# Design review: a minibinder against an alphaproteobacterial prephenate/arogenate dehydrogenase domain

The starting design was a 70-residue minibinder that lay against a prephenate/arogenate dehydrogenase domain-containing protein from Alphaproteobacteria, mainly through its second helix and N-terminal loop. All structures and outcomes described here are unverified predictions from a structural model, not measurements.

Target sequence: MKTKQTFGIIGIGAFGEFMLKHVTPYFDVRIYDAFKNLDEVEATYHLTVTSLEDVSKCDIVVFAVPVKELEKTVASVVPFLKAGQLVIDLCSVKCKPVEILKRLIPAGVDAVSLHPLFGPQSGKNGISGLNVTVCNVSGDRAPCIIAFLKDKLSLNIFETTPENHDQEMAYVQGLTHMIAKVFVRMDVPDIHQQTKTYAHLNDMVELIRYDSEELFLAIQRDNPYVRETTEKFFAAVKALEEKLNAASNQ

Starting binder sequence: GEVPLSFLSRTLRHLVDMAREMARERGVPFDQDDFLFNYLLNPPPTTEEERRRFVRDFVREKRAEQRRRR

In silico complex, binder last:
Amino acid sequence: MKTKQTFGIIGIGAFGEFMLKHVTPYFDVRIYDAFKNLDEVEATYHLTVTSLEDVSKCDIVVFAVPVKELEKTVASVVPFLKAGQLVIDLCSVKCKPVEILKRLIPAGVDAVSLHPLFGPQSGKNGISGLNVTVCNVSGDRAPCIIAFLKDKLSLNIFETTPENHDQEMAYVQGLTHMIAKVFVRMDVPDIHQQTKTYAHLNDMVELIRYDSEELFLAIQRDNPYVRETTEKFFAAVKALEEKLNAASNQ
Amino acid sequence: GEVPLSFLSRTLRHLVDMAREMARERGVPFDQDDFLFNYLLNPPPTTEEERRRFVRDFVREKRAEQRRRR
Repeated sequence: MKTKQTFGIIGIGAFGEFMLKHVTPYFDVRIYDAFKNLDEVEATYHLTVTSLEDVSKCDIVVFAVPVKELEKTVASVVPFLKAGQLVIDLCSVKCKPVEILKRLIPAGVDAVSLHPLFGPQSGKNGISGLNVTVCNVSGDRAPCIIAFLKDKLSLNIFETTPENHDQEMAYVQGLTHMIAKVFVRMDVPDIHQQTKTYAHLNDMVELIRYDSEELFLAIQRDNPYVRETTEKFFAAVKALEEKLNAASNQ
Repeated sequence: GEVPLSFLSRTLRHLVDMAREMARERGVPFDQDDFLFNYLLNPPPTTEEERRRFVRDFVREKRAEQRRRR
């Protein structure tokens, strides 16, 4: 009799919980979180809450932890890993997770690094057509994960290198957060007479406004390409200021 | 569309080719992405005998599905 593969999720934050309804139809899902009481999640989703050891022995082990906790978490899982398992991370950067997995995951265990380019809010009404980045790390099962993501979840796949991913994310995340933080620091008054263009700008800012200072700093720190992008942004701002000053001094 | 064959390892390409041919012989529709997902659902076969068994079981399941739709 064919049994579903066990699918362990380590880290049940907002995204970890959000993904449960999308994977439970296909896998025997087991969940673990080092800090969070999972009684409500267990009751809501009818899932097995288990130990670190037991979740680490699942056929597929997913790291849904922040990148700052990834290396320590992977290291704690490694003693329980056996040939034939597949590990996956979901971090929002790819260079650092791929390096960690390449270094720590033992031979015979396949590894794939993913980044869903959506979250609970943007995926609230369904995830069909939303984007996922896939970086193969080791082994040959990335095509199988891609087939699952495409065929069962109807996602749009970007298979690329961790370097290319992080270069693009330096704009997608790094620049957008920088612009939003600048807007917030300007202390813009309550504006009623809005153009459509202003409304779009404000919507972007509102998606980011309440993100922590720690998150903003993590975006700047964890992606190796963000500093170059930020320098380009400030250089462009300075060039515009100089142009305006030159025009005024005529 | 389907994952391109050029993205598959030699082992996975071998399995896909075997499954496609067996499905054709049995008059069963073959869907490569469905096959790759089923490969993911099972412990990876490590011997040629295990690989042949995996392919045979997959095609048998798809033939049973086809008969249920009739």

Much of the site lay along the target helix running through R141 to K152. On the binder's second helix, D33 touched target A147, L36 covered C144 and A147, and Y39 met R141 and C144. Binder F37 lay against target Y26, F148 and K152, L40 against I60, C144 and I145, and L41 against K2 and F27. The binder's D31 and D34 sat near the like charge of target D151.

Nearer the binder's N terminus, V3 and L8 rested on target I146 and P143, while S9 and L12 met D140. Below, the parent sequence means the best design at the time of each trial.

## 1. L36F and L40N

With L36F and L40N, the binder likely ranked below the parent sequence. The model could not place the variant reliably. Both leucines had lain on the target's nonpolar surface around C144, and the replacements put a bulky ring at one position and a polar amide at the other. Either could have disturbed the fit.

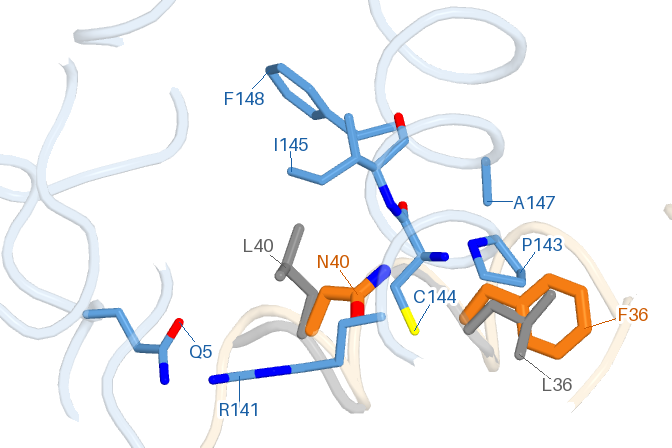
L36F and L40N overlaid on the earlier pose near target C144, I145 and A147, with old side chains in gray, new ones in orange and target residues in blue. Dashes in these pictures mark polar contacts in a single prediction; the text follows the consensus of the predictions, so the two can differ.

## 2. L8M and L41H

Introducing L8M and L41H gave a predicted decline in binding. Binder L8 had rested on target P143 from the N-terminal loop, and L41 had reached K2 and F27 from the second helix. Methionine is more flexible than leucine and histidine more polar, but the variant's position was uncertain and neither replacement could be singled out.

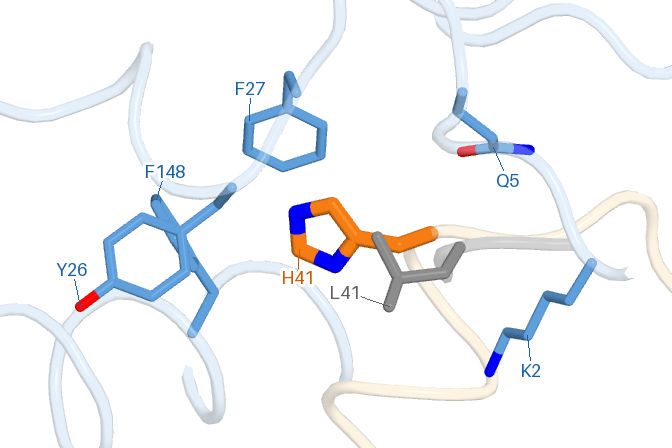
L41H overlaid on the earlier pose near target K2, Q5, Y26 and F27.

## 3. S9I and E61Y

Grafting S9I and E61Y onto the parent sequence loosened its predicted grip. The loop residue S9 had hydrogen-bonded to target D140, which an isoleucine side chain cannot do. E61, in the binder's third helix, had no consistent contact with the target. The serine's loss was the more obvious suspect, though the paired replacements and the lack of a dependable pose left this open.

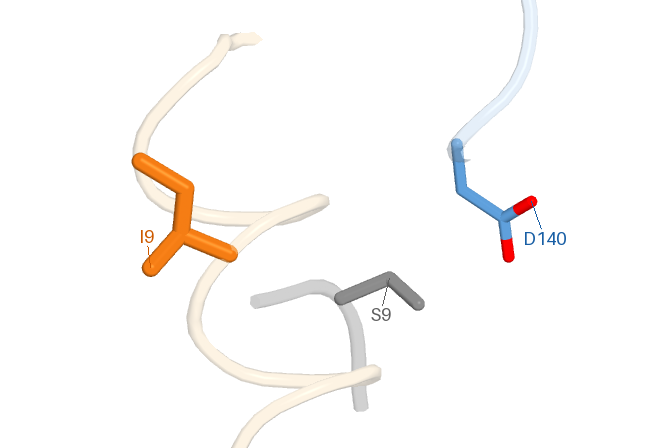
S9I beside target D140.

## 4. L12Q

The binder received L12Q, and the computed outcome was a decline in binding. L12, in the first helix, had touched target D140. Glutamine could in principle hydrogen-bond to an aspartate, but no reliable arrangement emerged. The leucine's nonpolar bulk may have mattered more than a polar partner for D140.

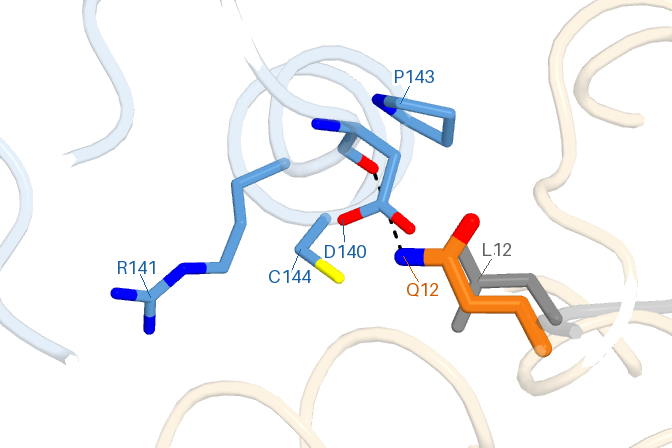
L12Q near target D140, R141, P143 and C144.

## 5. L12I

Per the model, binding after L12I moved downward relative to the parent sequence. The contact with target D140 again gave way to an uncertain placement. Isoleucine keeps leucine's size and hydrophobicity but branches closer to the backbone and suits a helix less well. Shape therefore seemed to matter here as well as polarity.

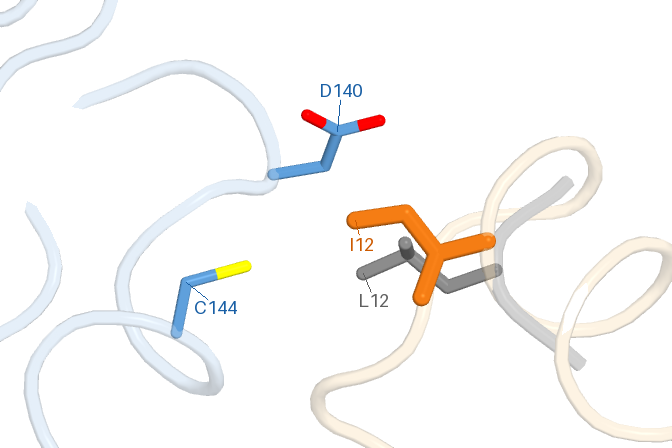
L12I near target D140 and C144.

## 6. L36N

After L36N, the binder was expected to hold the target more loosely than the parent sequence did. No well-defined complex was found. The leucine had covered target C144 and A147, small side chains with little to offer an amide. Asparagine probably covered them less well and was costly to remove from water.

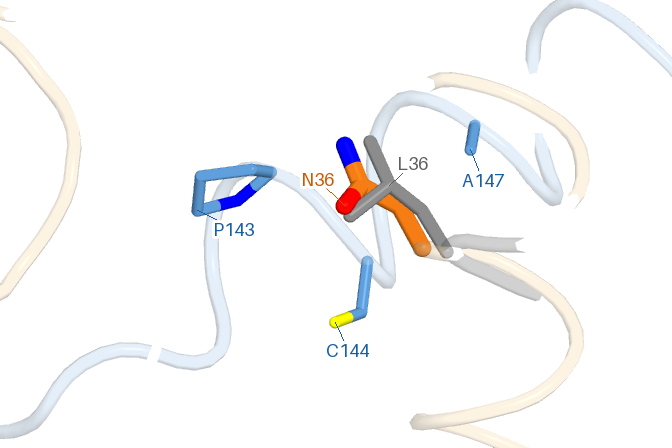
L36N facing target P143, C144 and A147.

## 7. L40Q

With L40Q, the binder likely ranked below the parent sequence. L40 had nestled against target I60, C144 and I145 while its backbone hydrogen-bonded to Q5. Glutamine could have kept that backbone bond, so the likelier problem was a polar group in a hydrophobic recess. The variant's pose was too uncertain to confirm this.

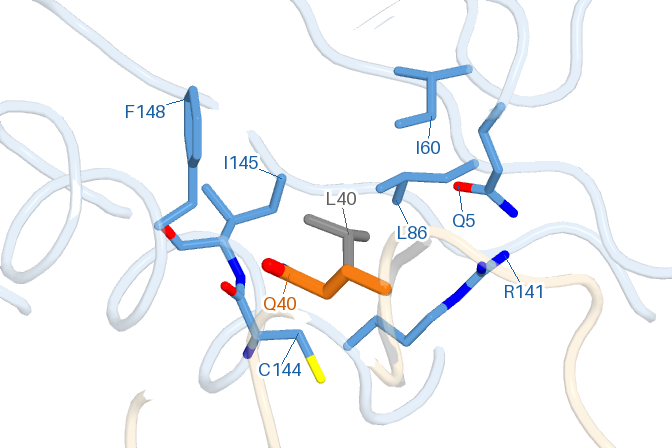
L40Q overlaid on the earlier pose among target Q5, I60, C144, I145 and F148.

## 8. L41Q

Introducing L41Q gave a large predicted improvement in binding. The leucine had touched target K2 and F27. Glutamine kept the F27 contact and hydrogen-bonded to the backbone of target Q5 and Y26. Elsewhere, binder D33 gained contact with target D151, and binder N42 lost its backbone hydrogen bond to Q5.

The same replacement had fared poorly one residue earlier. The difference was plausibly that position 41 had backbone polar groups within reach to satisfy the amide. L41Q was carried forward.

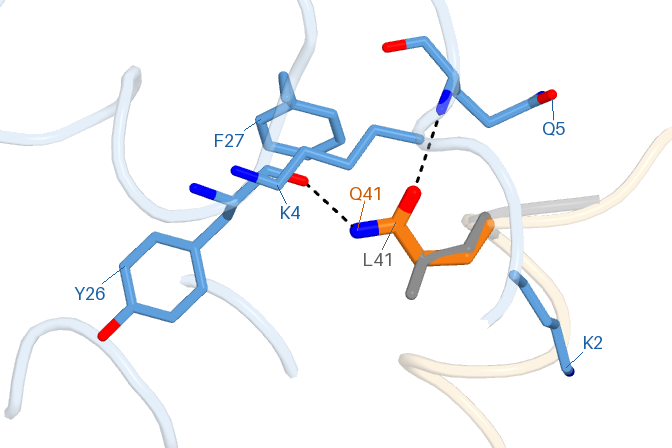
L41Q near target K2, Q5, Y26 and F27.

## 9. L36F

Grafting L36F alone onto the new parent sequence greatly loosened its predicted grip. The leucine had lain on target C144 and A147, and with phenylalanine the model no longer settled on a binding arrangement. Since both residues are hydrophobic, the rigid ring was probably a poor fit so close to the target helix.

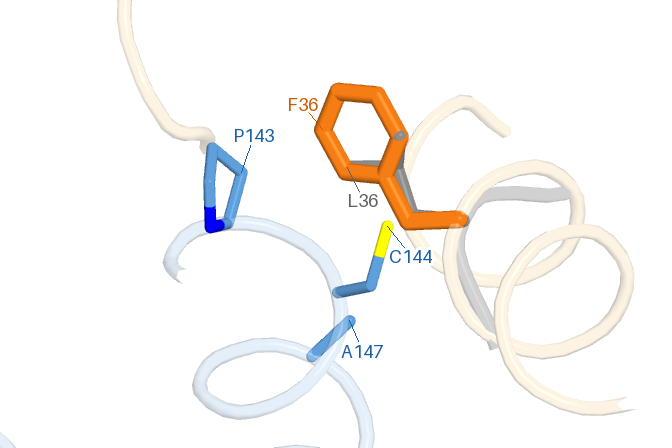
L36F facing target P143, C144 and A147.

## 10. L12M and L36E

The binder received L12M and L36E, and the computed outcome was a steep decline. No trustworthy pose remained. Methionine replaced the branched leucine beside target D140, while glutamate brought a charge to the position covering C144 and A147. Burying that charge would be unfavorable, but the effects of the two replacements could not be separated.

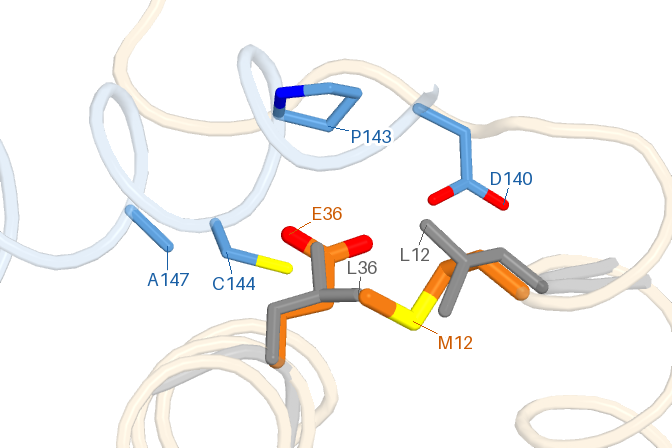
L12M and L36E overlaid on the earlier pose near target D140, P143, C144 and A147.

## 11. L12P

Per the model, binding after L12P moved sharply downward. The leucine that had touched target D140 was gone, and the binder's placement became unclear. Proline has less reach and lacks the backbone hydrogen used in helical bonding, so it may also have distorted the first helix.

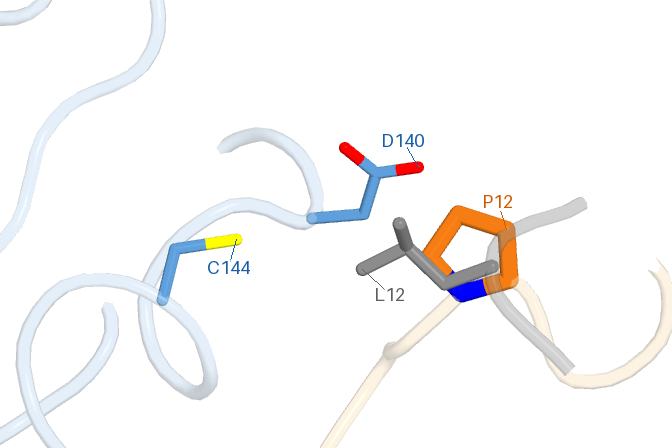
L12P near target D140 and C144.

## 12. Y39L and Q41P

After Y39L and Q41P, the binder was expected to hold the target far more loosely than the parent sequence did. At position 39, leucine kept the contact with target C144 but lost R141. Proline at 41 gave up the glutamine's hydrogen bonds and its F27 contact, instead touching target Q5 and bonding to R141 through its backbone.

The binder appeared to have shifted. Its V3, F7 and L12 gained contacts with target A147, I146 and P143, respectively, while F37 left target Y26 and P44 left G84. Pulling away from the aromatic Y26 and F27 may have outweighed those gains, though neither replacement was tested alone.

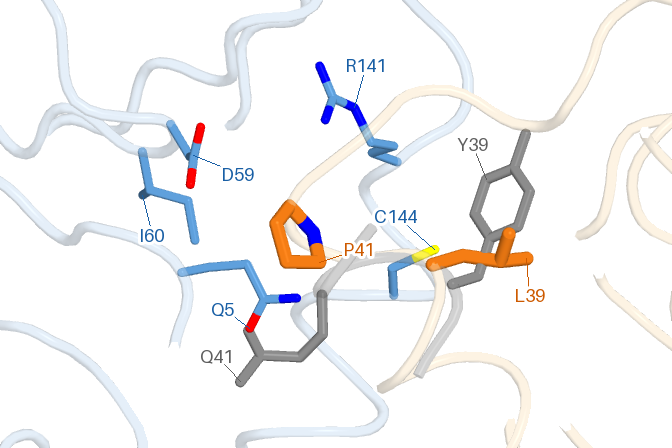
Y39L and Q41P near target Q5, I60, R141 and C144, with the old binder overlaid on the new pose.

## 13. D33W and P44D

With D33W and P44D, the binder likely ranked far below the parent sequence. D33 had touched target A147 and D151, and the loop residue P44 had rested on G84. Tryptophan added considerable bulk beside the target helix, while aspartate replaced a rigid nonpolar ring with a charge. Without a credible pose, the cause remained unresolved.

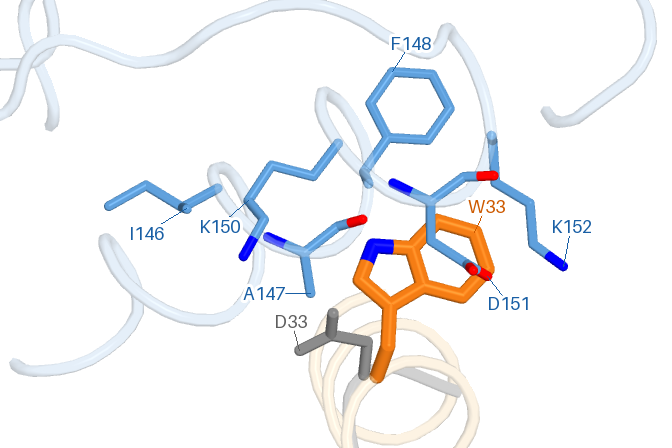
D33W overlaid on the earlier pose near target A147, K150, D151 and K152.

## 14. Q41M and P44Y

Introducing Q41M and P44Y gave a large predicted improvement in binding. Methionine traded the glutamine's hydrogen bonds for close contact with both target Y26 and F27. Tyrosine kept the contact with target G84 and also reached R141. Binder L40 gained target F148, while L12 lost D140, and D33 and L36 both lost A147.

A flexible, sulfur-containing chain suits aromatic neighbors, and a tyrosine ring can lie along an arginine, so either replacement could have contributed. The glutamine's hydrogen bonds were evidently dispensable in this combination. Both replacements were carried forward.

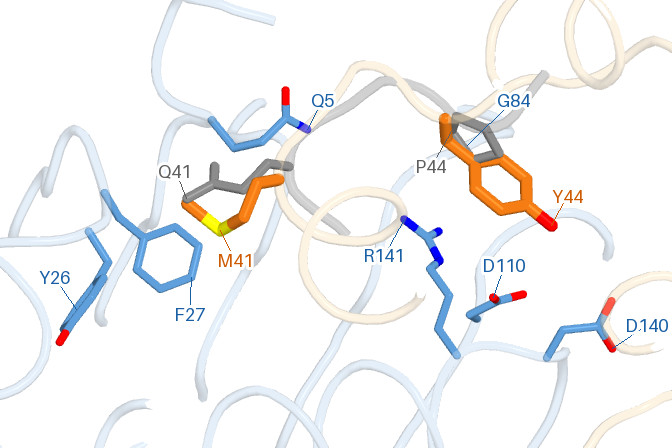
Q41M and P44Y near target Y26, F27, G84, D140 and R141.

## 15. F37Y

Grafting F37Y onto the parent sequence left its predicted grip about the same. Tyrosine lay against target F148 and K152, just as phenylalanine had. The shared ring apparently did the work, and the hydroxyl found no new partner. F37 was retained.

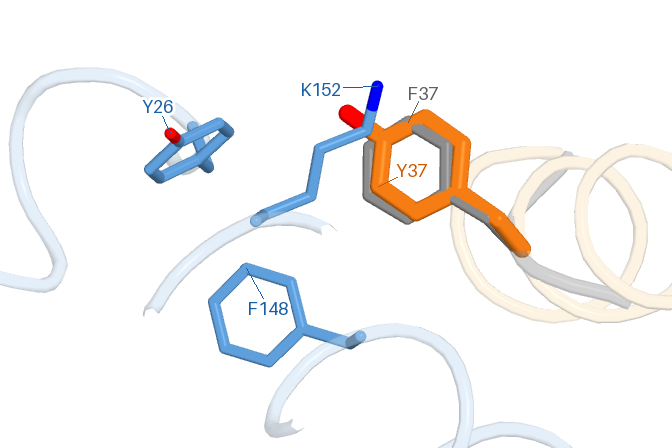
F37Y near target Y26, F148 and K152.

## 16. D33N

The binder received D33N, and the computed outcome was an improvement in binding. In this parent sequence, the aspartate had formed a salt bridge with target K150 but also pressed against the like-charged D151. Asparagine gave up the salt bridge, hydrogen-bonded to D151 and touched A147. Binder V3 and L36 also gained contact with target A147, and L12 with P143.

Turning a repulsion into a hydrogen bond, with almost no change in size, probably outweighed the lost salt bridge. D33N was carried forward.

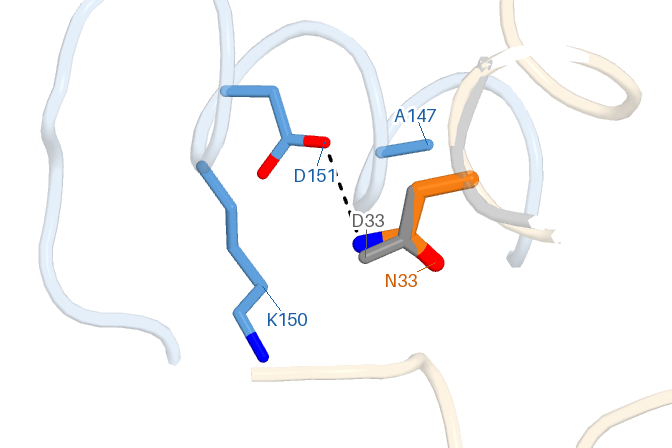
D33N beside target A147, K150 and D151.

## 17. L36F

Per the model, binding after L36F moved downward relative to the updated parent sequence. Leucine had covered target P143, C144 and A147, whereas phenylalanine met only the first two. Binder V3 also lost A147, and G1 lost its backbone hydrogen bond to target K150. The ring may have nudged the binder off this end of the helix, consistent with the poor fit inferred in trial 9.

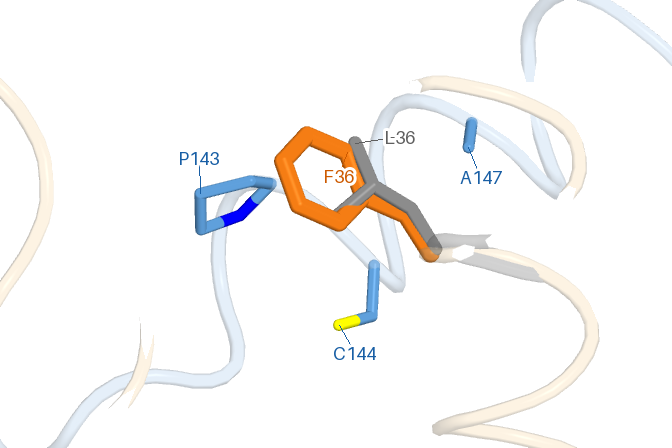
L36F against target P143, C144 and A147.

## 18. L12R

After L12R, the binder was expected to hold the target far more loosely than the parent sequence did. Arginine left the leucine's place on target P143 and formed a salt bridge with D140. Binder F7 picked up P143, but N33 and L36 lost target A147, and Y39 lost R141. The new charge pair apparently could not compensate for the disturbed fit along the second helix. As in the earlier trials at this position, leucine seemed to provide a shape that its replacement did not.

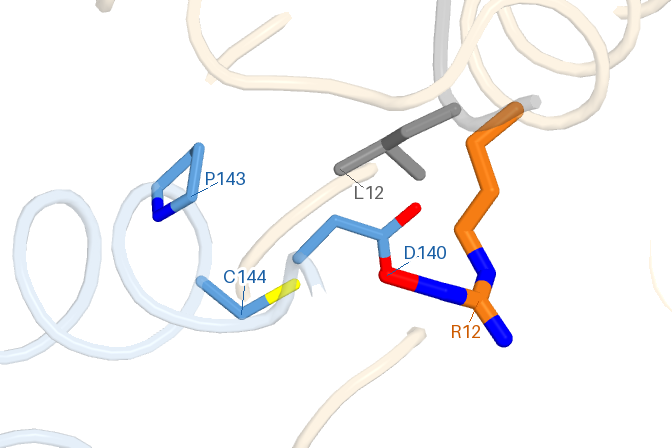
L12R near target D140, P143 and C144.

## The final design and what the target favors

The best design came from trial 16 and carried D33N, L41M and P44Y relative to the start. Its predicted binding was far better than the starting design's, and its interface was modelled with confidence. In this complex, binder Y44 also hydrogen-bonded to target D140.

Final binder sequence: GEVPLSFLSRTLRHLVDMAREMARERGVPFDQNDFLFNYLMNPYPTTEEERRRFVRDFVREKRAEQRRRR

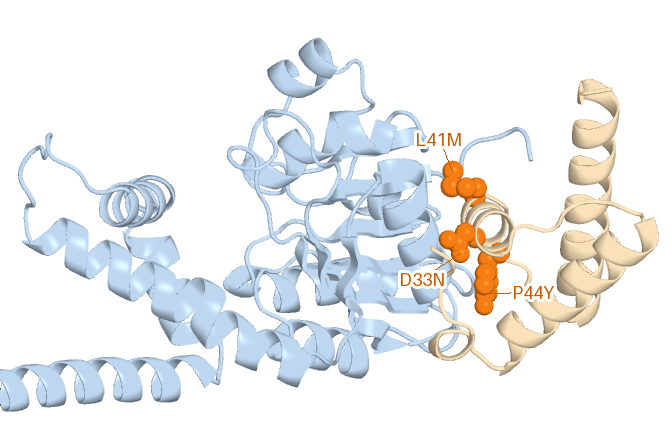
The whole final complex, with the target in pale blue, the binder in pale orange and the side chains that differ from the start as orange spheres.

The predictions favored a closely fitted nonpolar core, with binder L12 on target P143, L36 across P143, C144 and A147, and L40 against C144, I145 and F148. Binder position 37 accepted phenylalanine or tyrosine beside target F148 and K152. Y39, lying on target R141 and C144, was retained but never varied alone.

Around that core, the predictions favored a neutral hydrogen-bonding side chain at binder position 33, facing target D151. At position 41, glutamine did well by bonding to the target backbone. Better still was methionine against target Y26 and F27, paired with binder Y44 reaching G84, D140 and R141.

The predictions argued against polar replacements at binder positions 36 and 40, a phenylalanine ring at 36, and every tested departure from leucine at 12. Proline at 41 and the pairing of W33 with D44 also fared poorly, though individual responsibility was unclear. At both positions 12 and 33, the model preferred a well-fitting neutral side chain to one that made a salt bridge.